Antibody Fv changes against a DUF1922 protein

The starting design is an antibody Fv directed at a DUF1922 domain-containing protein from a Candidatus Bathyarchaeota archaeon.

Target: MKASSRKRYGIFRCRKCGGFNLAQLNFKTKTCPYCGARNSLSKVKFLAYASTWRAASEAVRRLKRLNK

Starting design: VH: QVQLVQSGGEVKKPGASVKVSCKASGYTLSSYAVSWVRQAPGQGLEWMGWINASYDLFNYEQKFQGRVTMTTDTSTGTAYMELRSLTSDDTAVYYCARLVERGRLLLSFIGMDVWGQGTTVTVSS VL: DIQLTQSPDSLAVSLGERATINCKSSQSLLYSSSGKNNLAWYQQKPGQPPKLLIYWASTRASGVPDRFSGSGSGTDFTLTISSLQAEDVAVYYCQQLYNLPVTFGGGTKVDIK

Structure prediction before any mutation:
């Protein structure tokens, strides 16, 4: 299986509050954990993709820390 | 003496794949994202995508989705770009470039400050 | 996608004279939070890779001569070569990194008259 080349997770900014969000790309929406807004994944602009949850979640943690 | 050194030129048949290497020296590959840009003969610059080795993150331009894979090998300091299902429209010089991020803002890019010398890929039947 | 339109497509300038290259964006490139415009300029000489000249619309990259300057904000940007030298014969590209996909202008060829 070539999981490293397949995007499974995406990182985007919530359209309402700008908070960094992590989404599984097999879903249609992601509710922002900061402001509660529901973001349609077909309408958000993804900053980056990852093939694993670990990579995506670590990137979001570092984005929050580095961008404060 | 920061530099990116790419693998040599290649001639390919339609339907084949090509994998171009890009070796970083004078800096740590995982400290920056690597972007890939191509230029067809007599044409402008076309962005293909980028990969960040440190976070295993990537983004590919839509026309290359499904045909391109970008990877890194941090133990050798080398980035790779593989383009599959080649056609004559893929004839170009392929560049790797170091993407510079804005200070403390991960994934906020400001420019490509170091470029490889380019790899010519010719696709002919 | 953000389109960048460069003008002119080509120009010829006498040695020592000013060359002016324009880049227009289909959308604003200004980050309101920082006041920075995310636009870069590159020089590409024949047979060579592009070389970063300017980033943030007006900041010269390391080692770039003072005769190169960038200006503009929002959607309209300018690269100026104040006194053209022989080694400045090249194609010049603007680039936006404001949104994905990253896009380049079509290029402006600068020659000596």
């Amino acid at each position: 299986m070539k999981a490293s080349s397949r995007k499974r997770y995406g990182i985007f900014r919530c359209r309402k509050c700008g908070g960094f969000n992590l989404a599984q790309l097999n879903f249609k929406t992601k509710t922002c954990p900061y402001c509660g807004a529901r973001n349609s994944l077909s309408k958000v602009k993804f900053l980056a993709y990852a093939s694993t949850w670990r990579a995506a979640s670590e990137a979001v943690r570092r984005l929050k820390r580095l961008n404060k | 003496q920061v530099q990116l050194v790419q693998s040599g030129g290649e001639v390919k048949k339609p339907g084949a794949s090509v994998k171009v290497s890009c070796k970083a020296s004078g800096y740590t590959l995982s400290s920056y994202a690597v972007s890939w840009v191509r230029q067809a003969p007599g044409q402008g610059l076309e962005w293909m995508g980028w990969i960040n080795a440190s976070y295993d993150l990537f983004n590919y331009e839509q026309k290359f989705q499904g045909r391109v894979t970008m990877t890194t090998d941090t133990s050798t300091g080398t980035a790779y770009m593989e383009l599959r299902s080649l056609t004559s429209d893929d004839t170009a010089v392929y560049y790797c470039a170091r993407l510079v991020e804005r200070g403390r803002l991960l994934l906020s890019f400001i420019g490509m400050d170091v470029w490889g010398q380019g790899t010519t890929v010719t696709v002919s039947s | 996608d953000i389109q960048l339109t460069q003008s002119p497509d080509s120009l010829a300038v006498s040695l020592g004279e000013r060359a002016t290259i324009n880049c227009k964006s289909s959308q604003s490139l200004l980050y309101s939070s920082s006041g920075k415009n995310n636009l870069a300029w590159y020089q590409q000489k024949p047979g060579q890779p592009p070389k970063l000249l300017i980033y943030w619309a007006s900041t010269r990259a390391s080692g770039v001569p003072d005769r190169f300057s960038g200006s503009g904000s929002g959607t309209d940007f300018t690269l100026t070569i104040s006194s053209l030298q022989a080694e400045d014969v090249a194609v010049y590209y603007c680039q936006q990194l404001y949104n994905l996909p990253v896009t380049f202008g079509g290029g402006t060829k600068v020659d000596i008259k």

Numbering is sequential along each chain. In CDR-H2, VH Trp50, Leu57 and Phe58 lie along the target strand from Ala48 to Ala50, while VH Tyr55 meets helical target Arg62. In CDR-H3, VH Leu106 and Leu107 rest on target Leu63, and in CDR-L3, VL Leu100 sits against target Lys45 and Leu47.

All structures and binding effects here are computed estimates, not measurements. Each round modifies the reference, the best design so far.

Round 1. VH takes leucine in place of Phe58 and aspartate in place of Arg104. Phe58 contacts target Lys7, Tyr49 and Ala50, pairing backbones with Tyr49; Arg104 grazes target Leu66. The pair is predicted to underperform the reference. No reliable pose emerges, and either the lost ring or the reversed charge could be responsible.

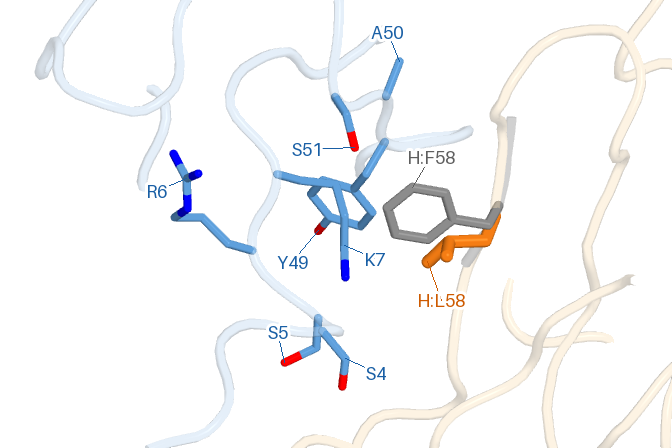
Leucine in place of VH Phe58 near target Lys7, Tyr49 and Ala50, with the old side chain gray, the new one orange and target residues blue. The close-ups each come from a single predicted structure, whose polar contacts are dashed; the discussion ignores those that don't recur across predictions.

Round 2. Histidine goes in place of VH Leu105, which lies against target Asn67. Predicted affinity shows essentially no departure from the reference. His105 only brushes target Leu66, and VL Leu100 loses its hydrogen bond to target Lys45. Leucine seems dispensable here, but the change is not kept.

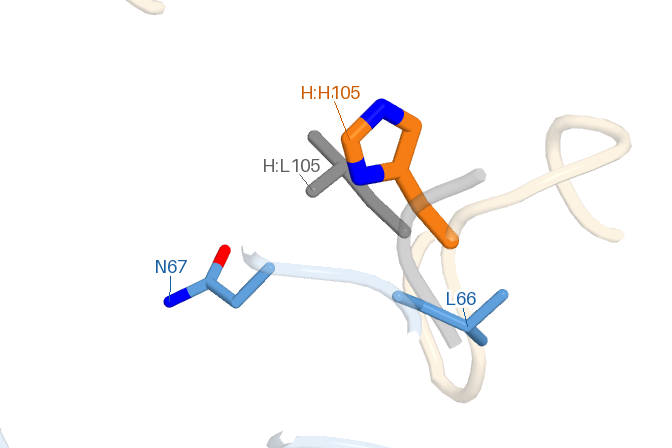
Histidine in place of VH Leu105, beside target Leu66 and Asn67.

Round 3. This variant has tyrosine in place of VH Leu57, which nestles among target Ala48, Ala50 and Ala59, and lysine in place of VL Leu100, the neighbor of target Lys45 and Leu47. So changed, the Fv is expected to bind far less strongly. Its placement becomes uncertain. Tyrosine may crowd the alanines, or lysine may repel target Lys45.

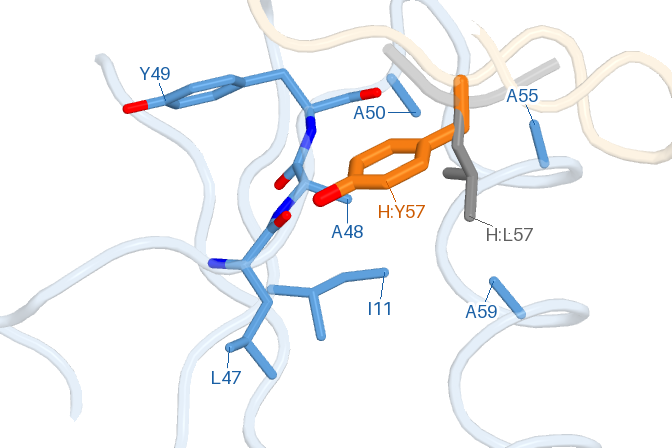
Tyrosine in place of VH Leu57, overlaid on the reference pose near target Ala48, Ala50 and Ala59.

Round 4. VH receives asparagine in place of Asp56, serine in place of Leu106, and isoleucine in place of both Leu57 and Leu107. Asp56 skims target Tyr49 to Ser51 and Ala55; the leucines together cover the target's alanine patch and Leu63. The set falls far below the reference in prediction, without a dependable pose. Serine removes nonpolar surface and isoleucine branches nearer the backbone, so either could spoil the fit.

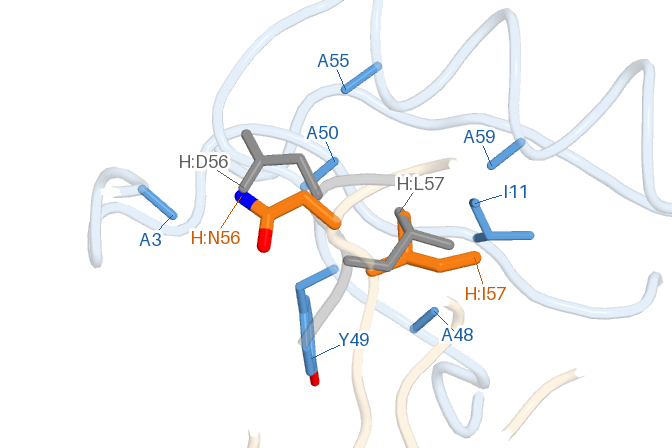
Isoleucine in place of VH Leu57 and asparagine in place of VH Asp56, near target Ala48, Ala50 and Ala55.

Round 5. VH gets alanine in place of Asp56, isoleucine in place of Leu57, threonine in place of Phe58 and histidine in place of Leu106. The first three positions line the target strand; Leu106 touches target Leu63. Computed affinity declines steeply, and the model cannot settle on a pose. Several nonpolar contacts are altered together, so no single cause stands out.

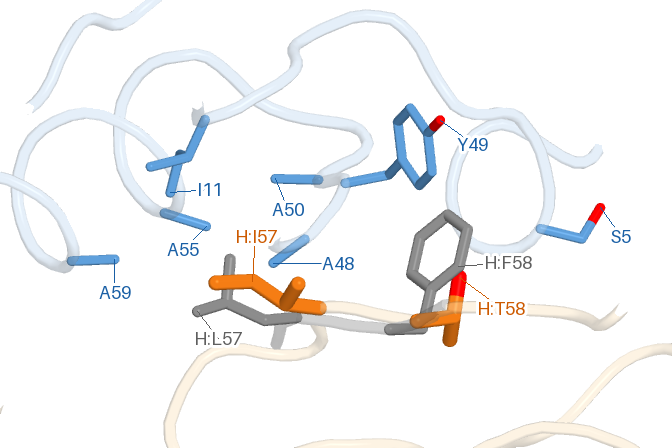
Threonine in place of VH Phe58 and isoleucine in place of VH Leu57, overlaid on the reference pose along target Ala48 to Ala50.

Round 6. Valine goes in place of VH Tyr55, which leans on target Arg62 and hydrogen-bonds to it. The Fv is predicted to bind about as strongly as before. Valine retains the contact without the hydrogen bond, suggesting that this bond adds little. The reference stays.

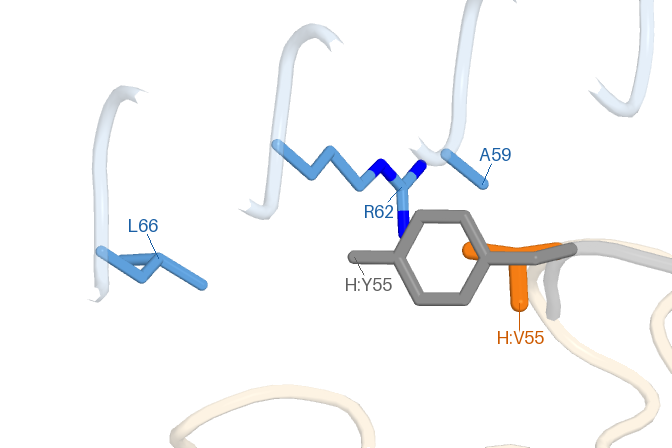
Valine in place of VH Tyr55, beside target Arg62.

Round 7. VH takes glycine in place of Leu57, on the target's alanine patch, and methionine in place of Leu105, next to target Asn67. The pair is predicted to underperform the reference by a wide margin, and no trustworthy pose results. Since position 105 tolerated histidine, the likelier cause is glycine, which would leave the patch uncovered.

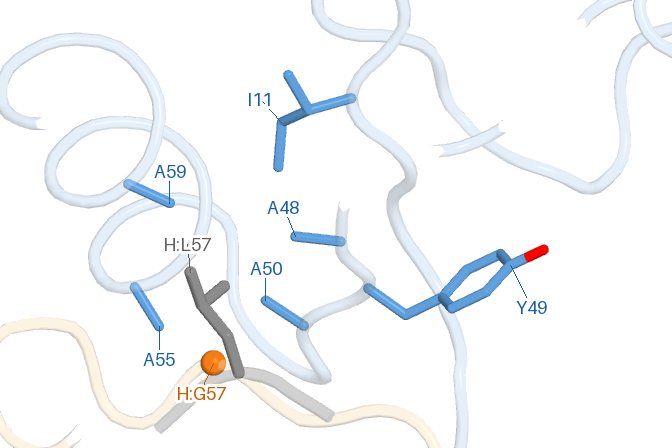
Glycine in place of VH Leu57, near target Ala48, Ala50 and Ala59.

Round 8. VH has serine in place of Asp56, which lightly touches the target strand, and leucine in place of Phe58, which spans target Lys7 and Tyr49. Predicted affinity drops sharply, with the pose unresolved. Leucine at 58 also featured in round 1, pointing toward a need for the ring, though the aspartate may matter too.

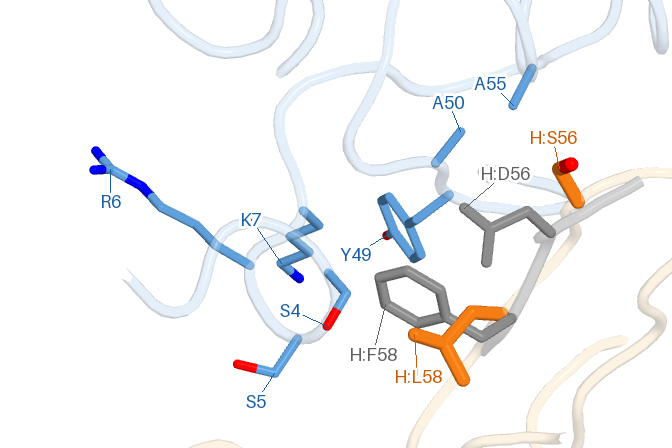
Leucine in place of VH Phe58 and serine in place of VH Asp56, overlaid on the reference pose near target Lys7, Tyr49 and Ala55.

Round 9. VH takes alanine in place of Asp56, arginine in place of Leu57 and methionine in place of Arg104; VL takes lysine in place of Asn99. Leu57 covers the target alanines, while the others graze the target strand, Leu66 and Lys45, respectively. Binding is expected to be much weaker, and no convincing complex forms. Arginine on a nonpolar patch and lysine beside another lysine are both plausible liabilities.

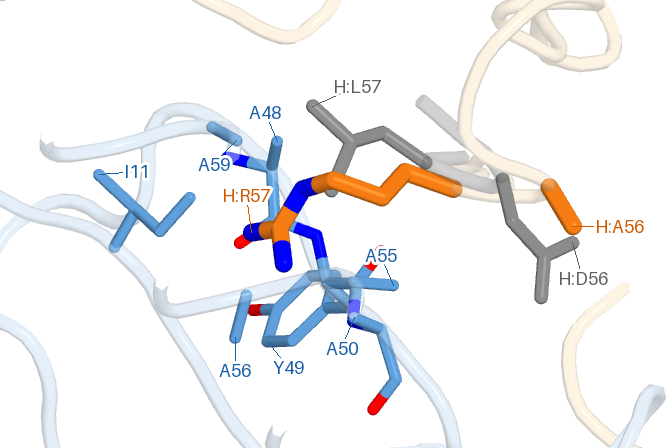
Arginine in place of VH Leu57 and alanine in place of VH Asp56, overlaid on the reference pose near target Ala48, Ala50 and Ala59.

Round 10. Glutamine goes in place of VL Leu100, which touches target Leu47 and hydrogen-bonds through its backbone to target Lys45. The variant far outperforms the reference in prediction and replaces it. Gln100 keeps that bond and adds one to the backbone of target Leu47, so its amide probably satisfies an exposed strand edge. Elsewhere, VH Tyr60 and the VH Met70 backbone gain hydrogen bonds to target Arg6, while VH Phe58 leaves target Ala50.

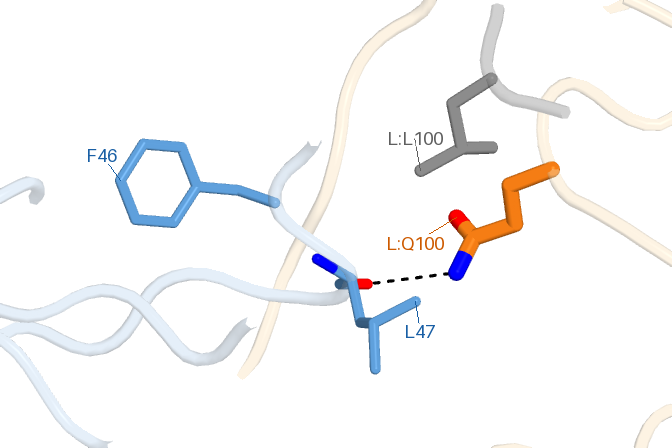
Glutamine in place of VL Leu100, beside target Phe46 and Leu47.

Round 11. VH receives valine in place of Phe58, tryptophan in place of Arg104, phenylalanine in place of Leu106 and proline in place of Leu107. Phe58 now contacts target Arg6, Lys7 and Tyr49; Arg104 has no stable partner; the leucines cover target Ala48, Ala59 and Leu63. Computed affinity shows a large decline, with no secure pose. Disturbing both CDR-H2 and CDR-H3 packing may be too much.

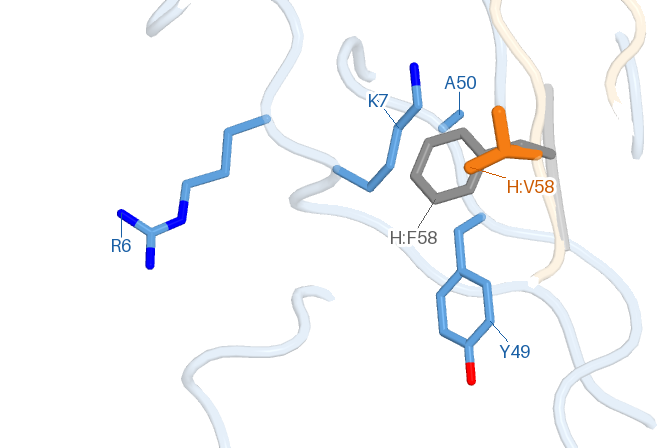
Valine in place of VH Phe58, near target Arg6, Lys7 and Tyr49.

Round 12. VH takes valine in place of both Tyr55, now against target Glu58 and Arg62, and Ile110, which has no lasting target contact. The Fv is predicted to bind more strongly and becomes the reference. Val55 just reaches target Ala55 and Arg62; Val110 stays clear. VH Phe58 gains target Ser5 and Ala50, but the hydrogen bonds to target Arg6 disappear, as does one from VH Asp56 to target Ser51. These contacts do not readily explain the gain, and Val55 alone was neutral earlier.

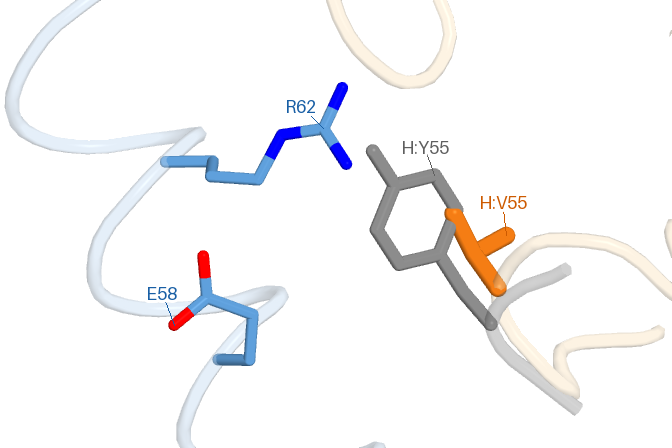
Valine in place of VH Tyr55, near target Glu58 and Arg62.

Round 13. VH has tyrosine in place of Phe58, which bridges target Ser5 to Lys7, Tyr49 and Ala50, and threonine in place of Leu106, which covers target Ala59 and Leu63 and bonds through its backbone to target Asn67. The pair underperforms the reference in prediction. Tyr58 holds only target Tyr49, backbone pairing included, and Thr106 shifts to target Leu66, which VH Leu105 no longer touches. Both more polar replacements shed packing, probably explaining the decline.

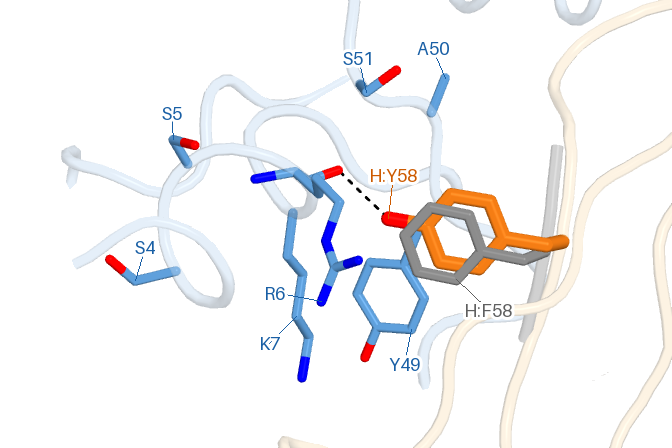
Tyrosine in place of VH Phe58, near target Ser5 to Lys7, Tyr49 and Ala50.

Round 14. VH takes proline in place of Gly103, asparagine in place of Arg104 and histidine in place of Leu105; VL takes arginine in place of Tyr31. The Arg104 backbone bonds to target Arg62, Leu105 touches target Leu66, and the others lack steady contacts. Predicted affinity improves, making this the reference. His105 hydrogen-bonds to the backbone of target Leu66 and rests on Asn67, which gains a hydrogen bond from VH Ser108. Asn104 grazes target Leu66; Pro103 and Arg31 remain unengaged. Proline may stiffen the loop for these bonds, but no change is isolated, and His105 alone was neutral earlier.

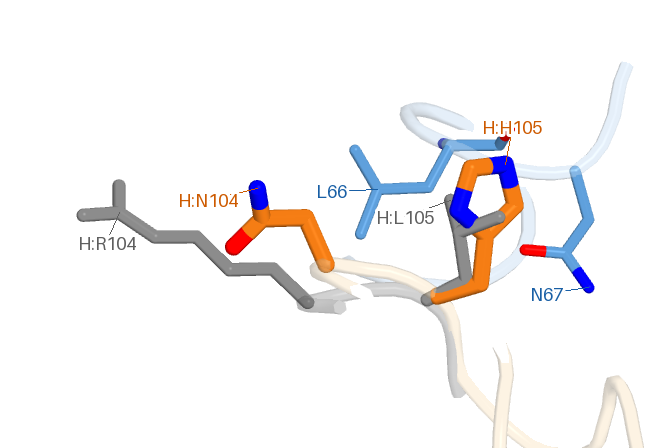
Histidine in place of VH Leu105 and asparagine in place of VH Arg104, beside target Leu66 and Asn67.

Round 15. VH gets isoleucine in place of Leu57, glutamine in place of Asn59, asparagine in place of His105 and tyrosine in place of Leu107. Asn59 bonds to the backbone of target Phe46 and Leu47, His105 engages target Leu66 and Asn67, and the leucines cover target Leu47, Ala48, Ala59 and Leu63. The Fv is expected to bind far less strongly, and its pose is uncertain. Each replacement reshapes an established contact, so any could contribute.

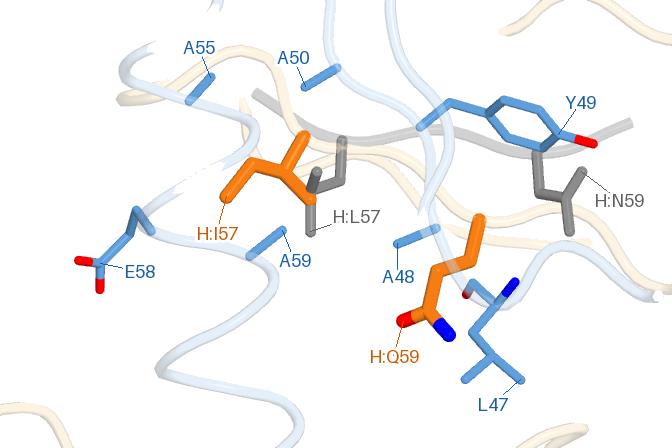
Isoleucine in place of VH Leu57 and glutamine in place of VH Asn59, near target Leu47 to Ala50 and Ala59.

Round 16. Methionine goes in place of VH Ile51, which makes no persistent target contact. The variant roughly matches the reference in prediction and is not kept. Met51 also stays off the target, probably explaining the tolerance, although VH Phe58 loses target Ser5.

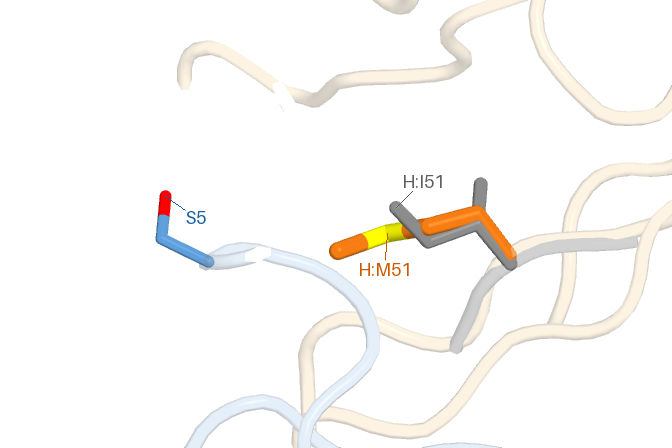
Methionine in place of VH Ile51, with target Ser5 shown.

The best design overall comes from round 14. It carries VH Val55, Pro103, Asn104, His105 and Val110, with VL Arg31 and Gln100. Its modelled interface is confident, and it is predicted to bind far better than the start.

Final design: VH: QVQLVQSGGEVKKPGASVKVSCKASGYTLSSYAVSWVRQAPGQGLEWMGWINASVDLFNYEQKFQGRVTMTTDTSTGTAYMELRSLTSDDTAVYYCARLVERPNHLLSFVGMDVWGQGTTVTVSS VL: DIQLTQSPDSLAVSLGERATINCKSSQSLLRSSSGKNNLAWYQQKPGQPPKLLIYWASTRASGVPDRFSGSGSGTDFTLTISSLQAEDVAVYYCQQLYNQPVTFGGGTKVDIK

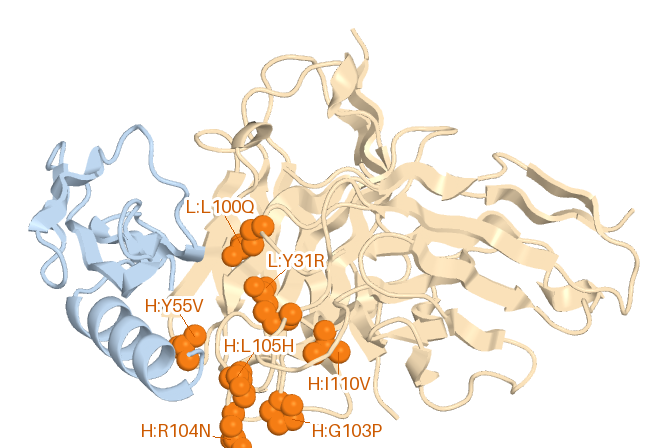
The final complex, with the target pale blue, the binder pale orange and side chains that differ from the start as orange spheres.

The predictions favor nonpolar cover for the target's strand and helix: VH Trp50 on Ala48, VH Leu57 on Ala48 and Ala59, VH Phe58 between Tyr49 and the N-terminal loop, and VH Leu106 and Leu107 on Leu63. They also favor neutral hydrogen-bonding side chains at the margins: VL Gln100 and VH Asn59 along the target backbone around Leu47, and VH His105 and Ser108 at target Leu66 and Asn67. Of these, VL Gln100 has the clearest support, having brought a large predicted gain alone.

VH positions 51 and 55 appear more forgiving. The predictions discourage replacing VH Asp56, Leu57, Phe58, Leu106 or Leu107, or putting lysine near target Lys45. Every such variant fared worse, though always with accompanying changes, so the individual costs remain inferred.